# Fitting a nanobody to the surface of TusB

The binder covers a largely hydrophobic patch on the sulfurtransferase complex subunit TusB, from a candidate division WOR-3 bacterium. A helix presents aromatic and aliphatic side chains, and a neighbouring strand offers backbone hydrogen bonds. The binder is a 117-residue nanobody, numbered sequentially rather than by an antibody scheme. All structures and binding outcomes here are computed predictions, not measurements.

Target sequence: MKTLWMFLHTPNTNNIKCIQRMVDNEDAVIFLQNGVYASKLNLEIKSPVFYLKEDVIARGVPVDEKQMIDYSDLVELVFKYNRVVTF

Starting nanobody: QVQLQESGGGLVQPGGSLRLSCAASGSISSIFLMGWYRQAPGKQRELVAAIFSDGTTVYADSVKGRFTISRDNAKNTVYLQMNSLKPEDTAVYYCTALLTSEGFLYWGQGTQVTVSS

Predicted structure:
Amino acid sequence: MKTLWMFLHTPNTNNIKCIQRMVDNEDAVIFLQNGVYASKLNLEIKSPVFYLKEDVIARGVPVDEKQMIDYSDLVELVFKYNRVVTF
Amino acid sequence: QVQLQESGGGLVQPGGSLRLSCAASGSISSIFLMGWYRQAPGKQRELVAAIFSDGTTVYADSVKGRFTISRDNAKNTVYLQMNSLKPEDTAVYYCTALLTSEGFLYWGQGTQVTVSS
Repeated sequence: MKTLWMFLHTPNTNNIKCIQRMVDNEDAVIFLQNGVYASKLNLEIKSPVFYLKEDVIARGVPVDEKQMIDYSDLVELVFKYNRVVTF
Repeated sequence: QVQLQESGGGLVQPGGSLRLSCAASGSISSIFLMGWYRQAPGKQRELVAAIFSDGTTVYADSVKGRFTISRDNAKNTVYLQMNSLKPEDTAVYYCTALLTSEGFLYWGQGTQVTVSS
């Protein structure tokens, strides 16, 4: 089952460890709102990882441009996956 | 849980207008995203419009300038104002919602929109 793991809040180390254990190769992870502060953590997540560009810019956090997506892309992700889990 | 109830579909002539509504009810957390998808016979389901909790909207290119998504927070209702309707807009329109808590993507049952002479 493909899962989109969506972080709306700043993740702590335990959140990241849980995701690292639970994420499947077919999954994806997205950080938005205060979740974009995850860019300051050692993520080591095997699935694709995305950040909402608007939230990255608003908070001034460093994120690789290749990982940034816009709202249009976000809607596509939400409906592409079988399940969406939010934090 | 959350139920989505669409209304406002029907038959309309080309160039006409319709307003779809989708009311959310049931067990509550904050709604992160509400949106509309449509499916025409023999076609894949496609995004029409979405509105996020912060008010940001997204539109498919095929409806930009003609359709407007909006919401009424007091009624937990999202609207799709459809102007300048074309035969190509004929489809079943589905309301969708994603909550801000542990997410389950909710779908309505759909409402038929038919644009024909």

Initially, the nanobody's CDR2 loop covers target helix residues Y71 to V75. CDR1 reaches target M6, L32 and the helix, while CDR3 spans target V78, V84 and T86. Framework residues Y37 and W107 meet target F79. Each trial mutates the working design, the best so far, and is compared with it.

## CDR2 and the target helix

Suppose D54N enters the binder: what happens to binding? It likely improves. Binder D54 hydrogen-bonds to target Y71 but sits near the negatively charged target E54. Neutral asparagine keeps the bond and presumably relieves the repulsion. Binder G103 also gains a backbone hydrogen bond with target V84. D54N is carried forward.

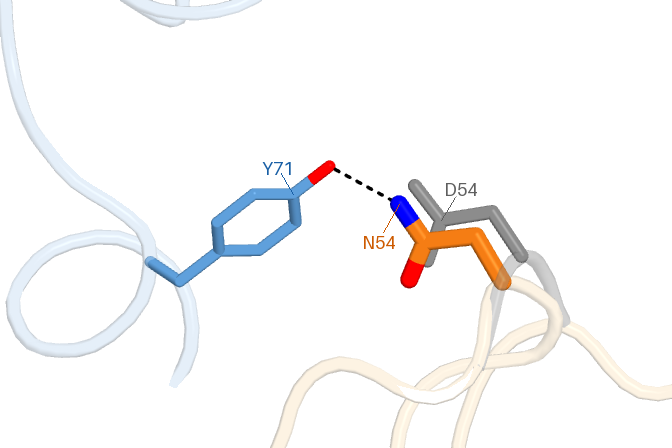
D54N beside target Y71, with the old side chain in gray, the new one in orange and the target in blue. The close-ups each come from a single predicted structure, whose polar contacts are dashed; the discussion ignores those that don't recur across predictions.

Could you say whether T56V improves affinity? No, predicted affinity holds steady. Threonine and valine have similar shapes, and both rest against target Y71, so the hydroxyl seems to matter little. The working design keeps T56.

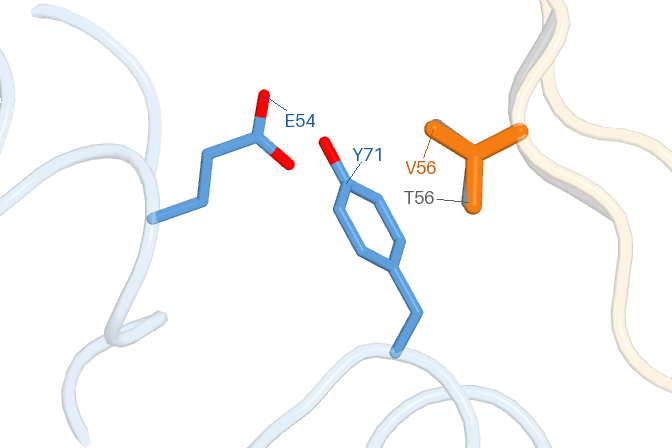
T56V with target E54 and Y71.

Is the binder improved by F52W with N54F? It appears not; modelled binding is far worse. Binder W52 still meets target Y71, L74 and V75, while F54 replaces the hydrogen bond to target Y71 with nonpolar contact. Crowding or the lost bond could be responsible, but the trial cannot separate them.

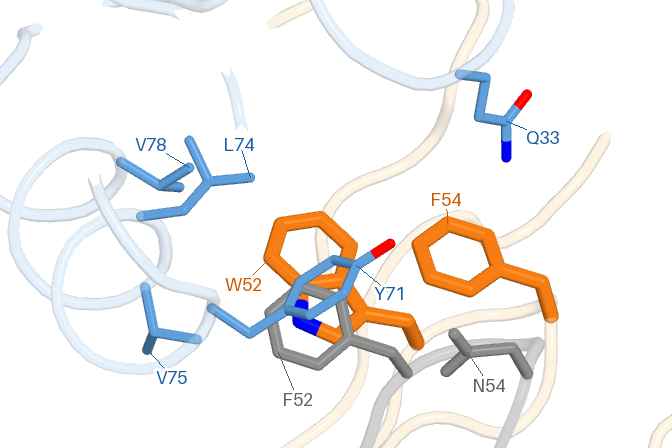
F52W and N54F near target Y71, L74 and V75.

Up, down or flat: where does binding go after F52L and L98S? Sharply down, by prediction. Binder L52 retains target Y71 but loses L74 and V75. In CDR3, the small, polar S98 only grazes target V78 and V84, which leucine covers. Both mutations remove hydrophobic contact, a plausible cause of the drop.

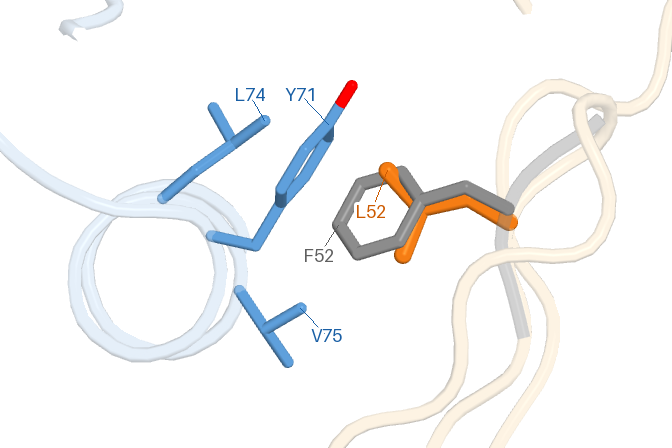
F52L with target Y71, L74 and V75.

## CDR1, CDR3 and the interface rim

What happens if the binder takes F32Y and F104L? Binding is expected to change little. In CDR1, Y32 keeps target L32 and L74 and trades M6 for L8 and Q33. In CDR3, leucine lies against target R83 as phenylalanine does. Both seem tolerable substitutes, but neither is kept.

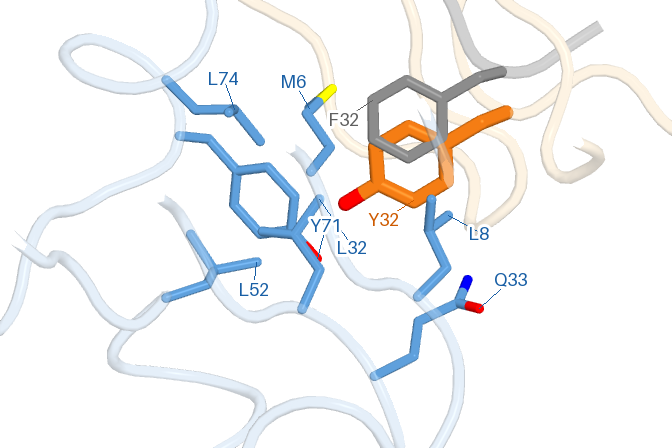
F32Y among target M6, L8, L32, Q33 and L74.

Do I31L, T56V and L99I together improve affinity? Yes, computed affinity rises. Binder positions 31 and 99 have no lasting target contact before or after, and position 56 stays against target Y71. T56V alone is neutral, which suggests a role for the other mutations or the combination, though the contacts do not explain the gain. All three join the working design.

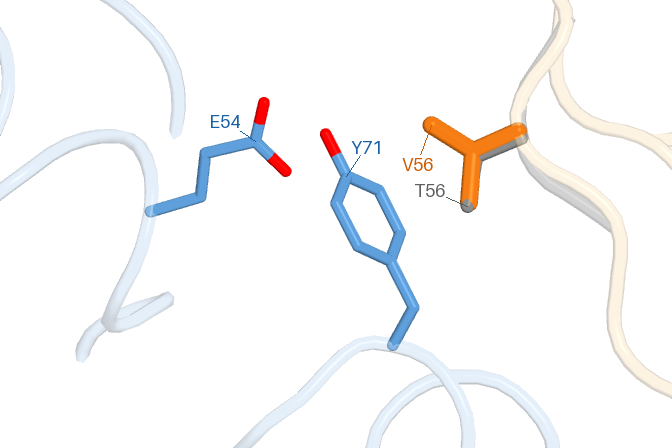
T56V beside target E54 and Y71.

Is the binder improved by F104L alone? It appears not; predicted binding is about the same. In this model, either side chain merely brushes target V84, so the aromatic ring seems dispensable. The working design retains F104.

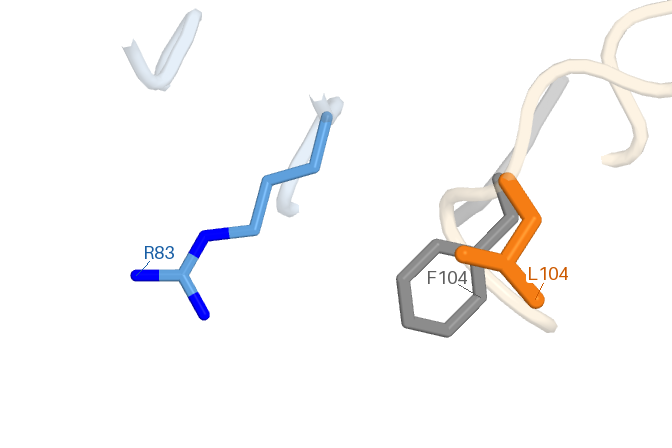
F104L with target R83.

Does binding go up, go down or stay flat after S53D and T100L? Up, in the prediction. Binder T100 touches target L8 and makes a backbone hydrogen bond to T86; leucine loses that bond but nestles against both. Binder position 53 makes no stable contact either way. Added nonpolar contact may explain the gain, although neither mutation is tested alone. Both are kept.

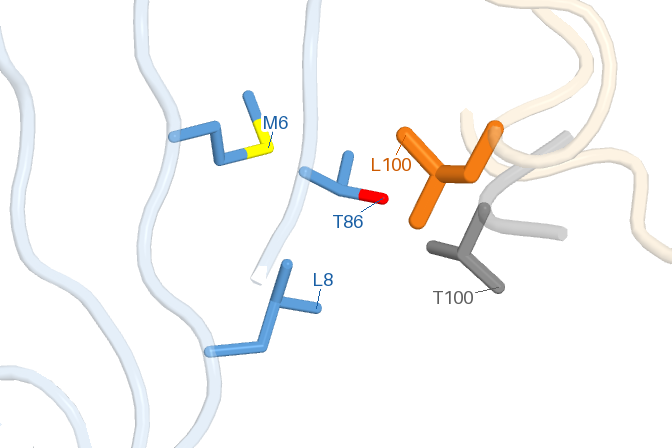
T100L with target M6, L8 and T86.

Suppose L98M and L100Y are introduced: how does binding respond? It is predicted to weaken greatly. Binder M98 keeps target V78 and V84 and adds M6. Binder Y100 stays on target L8 and swaps packing against T86 for a backbone hydrogen bond. No contact clearly explains so large a loss; the longer side chains may fit less comfortably.

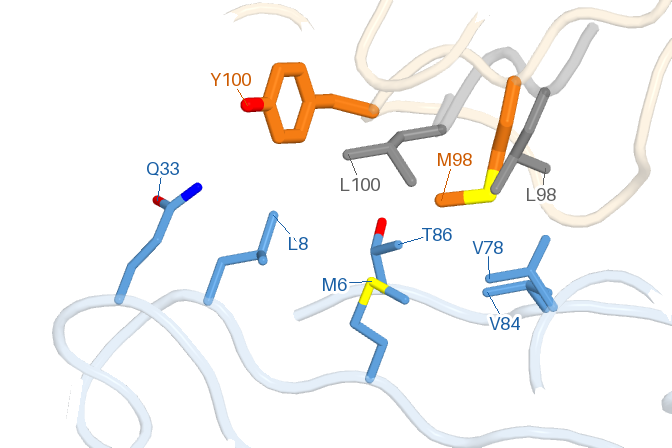
L98M and L100Y near target M6, L8, V78, V84 and T86.

Can you tell whether F32I, L33I and F52K improve affinity? No, predicted affinity drops steeply. In the working design, F32 meets target M6 and L32, while L33 and F52 cover the target helix. The variant cannot be placed reliably, so its contacts are unknown. Burying a lysine charge is probably costly, but the two CDR1 mutations may also contribute.

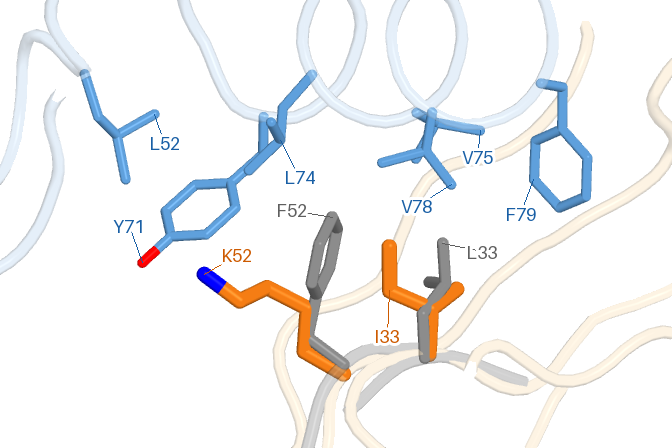
F52K and L33I, laid onto the earlier design's pose, near target Y71, L74, V75, V78 and F79.

Is the binder improved by T57A and E102S? It appears so; modelled binding strengthens. Neither position holds a steady target contact before or after. Elsewhere, binder L33 shifts from target F79 to V75. An indirect effect on the loops is possible, but the contacts leave the cause open. Both mutations enter the working design.

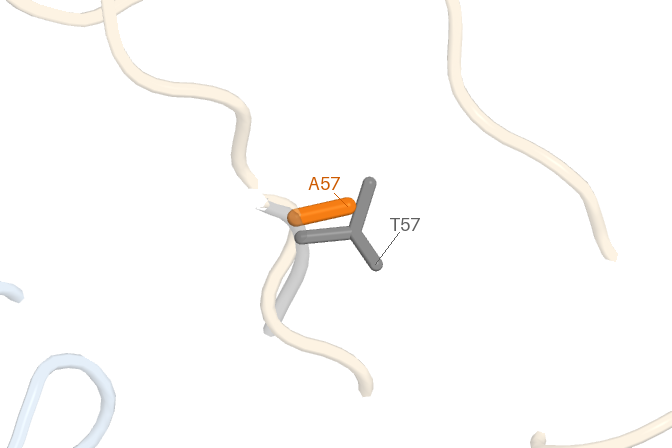
T57A, with no target residue close enough to draw.

## The hydrophobic patch around target V78 and V84

Up, down or flat after L98W and F104N? Computed binding goes far down. Binder W98 keeps target V78 and V84 and reaches M6, which binder F32 no longer touches. Binder N104 loses the contact with target R83. The bulky tryptophan may displace its neighbours, though its effect is not isolated.

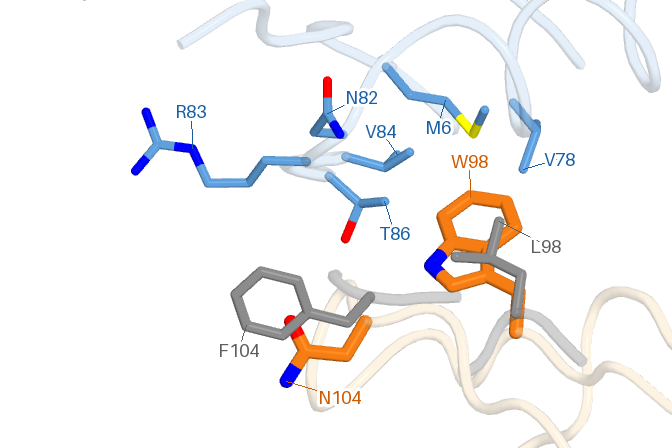
L98W and F104N with target M6, V78, R83 and V84.

What becomes of binding if L33W and F104D are introduced? It is expected to weaken severely. Binder W33 meets target V75 and V78 as leucine does, but binder V58 loses target V75, perhaps through crowding. Binder D104 lets go of target R83 despite their opposite charges: a nearby arginine does not guarantee a salt bridge. Either mutation could be costly.

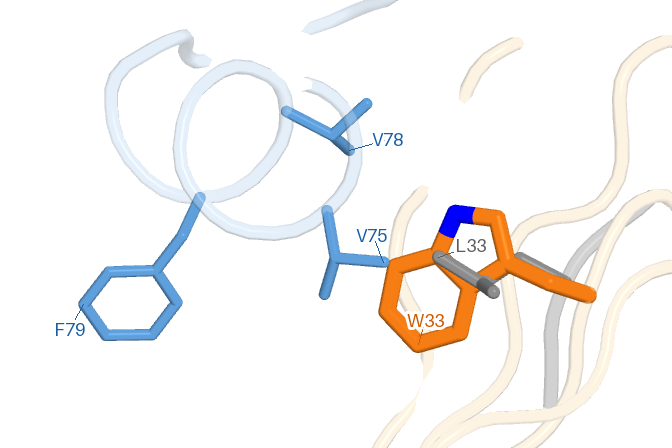
L33W against target V75, V78 and F79.

Would V56A, L98Y and F104V improve affinity? No, modelled affinity drops. Binder A56 still touches target Y71, while V104 loses target R83. Binder Y98 keeps target V78 and V84 and adds a hydrogen bond to the latter's backbone. That bond apparently cannot offset the combined changes in size and shape.

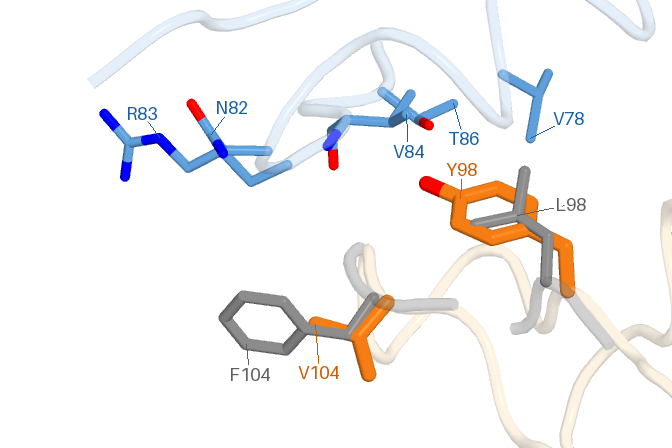
L98Y and F104V near target V78, R83 and V84.

Is the binder any better with F104Y? It appears not; computed binding hardly moves. Tyrosine leans on target R83 just as phenylalanine does, and its hydroxyl gains no evident partner. F104 stays in the working design.

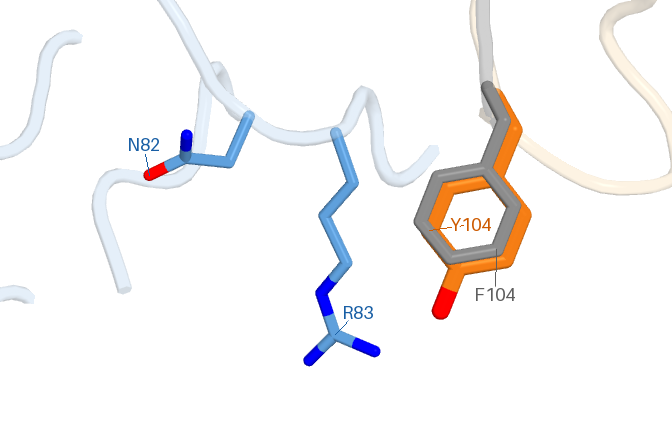
F104Y beside target N82 and R83.

Does binding rise, fall or hold after L33F and F52V? It falls, by prediction. Binder F33 adds target F79 to V75 and V78, but binder V52 reaches only target Y71, giving up L74 and V75. F52L loses the same contacts, which suggests that the ring's reach matters, although both results involve a second mutation.

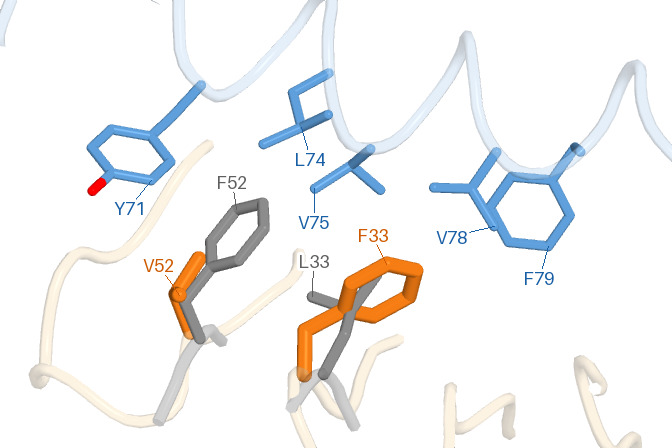
L33F and F52V with target Y71, L74, V75, V78 and F79.

Suppose the binder carries F32I and L98K: what follows? Predicted binding is much weaker. Binder I32 keeps target M6 but loses target L32. Binder K98 still lies on target V78 and V84 and hydrogen-bonds to the backbone of target V78 and Y81. Nearby, binder G103, F104 and L105 each lose contact with part of the target, so accommodating the charge may disturb CDR3.

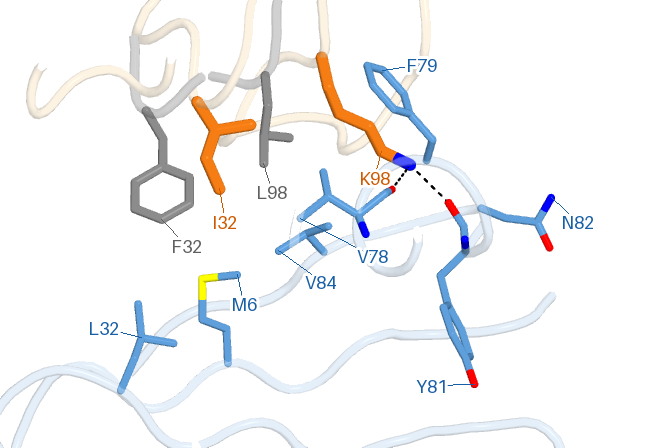
L98K and F32I among target M6, L32, V78, Y81 and V84.

Could you say whether F32Y, L98H and G103P improve affinity? No, computed affinity declines. Binder Y32 loses target L32, H98 stays on target V78 and V84, and P103 preserves the backbone bond to target V84. Histidine may be too polar for these valines, or proline may strain the loop; the trial does not distinguish the causes.

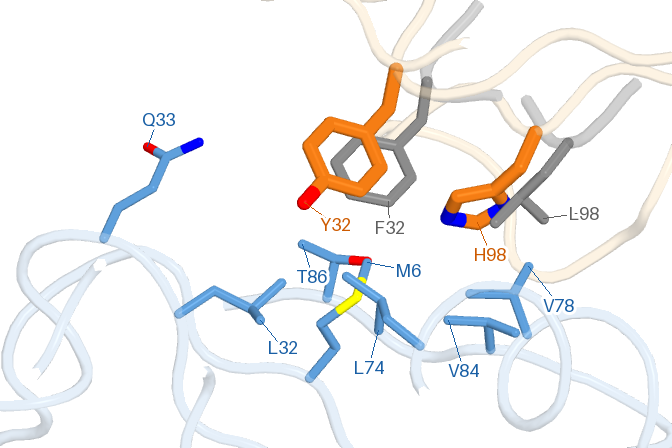
L98H and F32Y with target M6, L32, V78 and V84.

Is the binder improved by F32Y, L100P and G103W? It appears not; predicted binding worsens greatly. Binder Y32 trades target M6 for L8, and P100 only skims target L8 and T86. Binder W103 touches target V85 but loses the backbone bond to V84. Since F32Y is tolerated alongside F104L, the likelier cause is CDR3, where proline restricts the backbone and tryptophan replaces a flexible glycine.

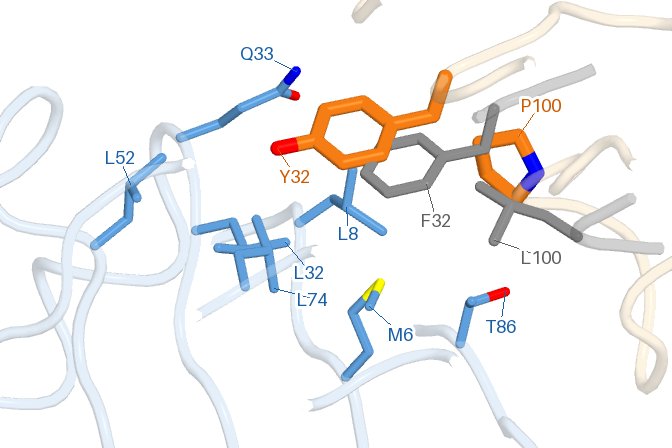
F32Y and L100P near target M6, L8, L32 and T86.

## The whole interface

The best design carries I31L, S53D, D54N, T56V, T57A, L99I, T100L and E102S. Its predicted binding is far better than that of the starting nanobody, and its interface is modelled with confidence.

Final sequence: QVQLQESGGGLVQPGGSLRLSCAASGSISSLFLMGWYRQAPGKQRELVAAIFDNGVAVYADSVKGRFTISRDNAKNTVYLQMNSLKPEDTAVYYCTALILSSGFLYWGQGTQVTVSS

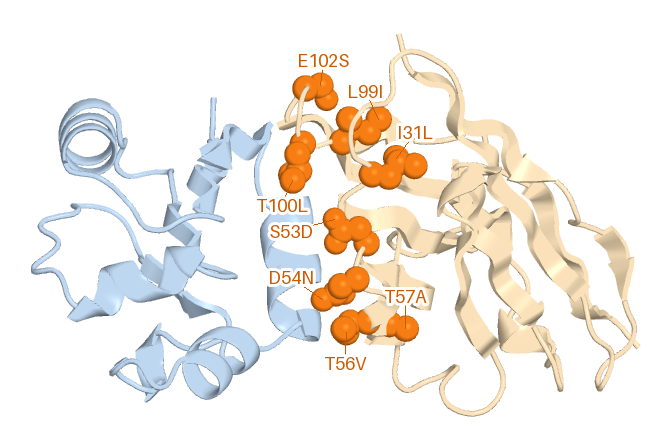
The final complex, with the target in pale blue, the binder in pale orange and side chains that differ from the start as orange spheres.

The predictions favor keeping the binder's hydrophobic centre: F52 across target Y71, L74 and V75; L33 on target V75 and V78; L98 between target V78 and V84; and F32 on target M6 and L32. Every trial that replaces binder L33, F52 or L98 fares worse, though always with other mutations present. Binder Y37, T96, L105 and W107 surround target F79 and remain untested.

Around this centre, the predictions favor a neutral hydrogen-bonding residue at binder position 54, the only gain traced to a single mutation. Leucine appears to suit position 100, at least alongside S53D, and G103 supplies a backbone bond to the target strand. Binder position 104 accepts phenylalanine, leucine or tyrosine. Loop positions without steady target contact also deserve attention, since they feature in most of the gains.

The predictions argue against an acidic side chain at binder position 54, charged or polar residues at 52 and 98, and much larger or smaller side chains in the centre. They favor a close hydrophobic fit, and an extra contact or hydrogen bond does not by itself mean stronger predicted binding.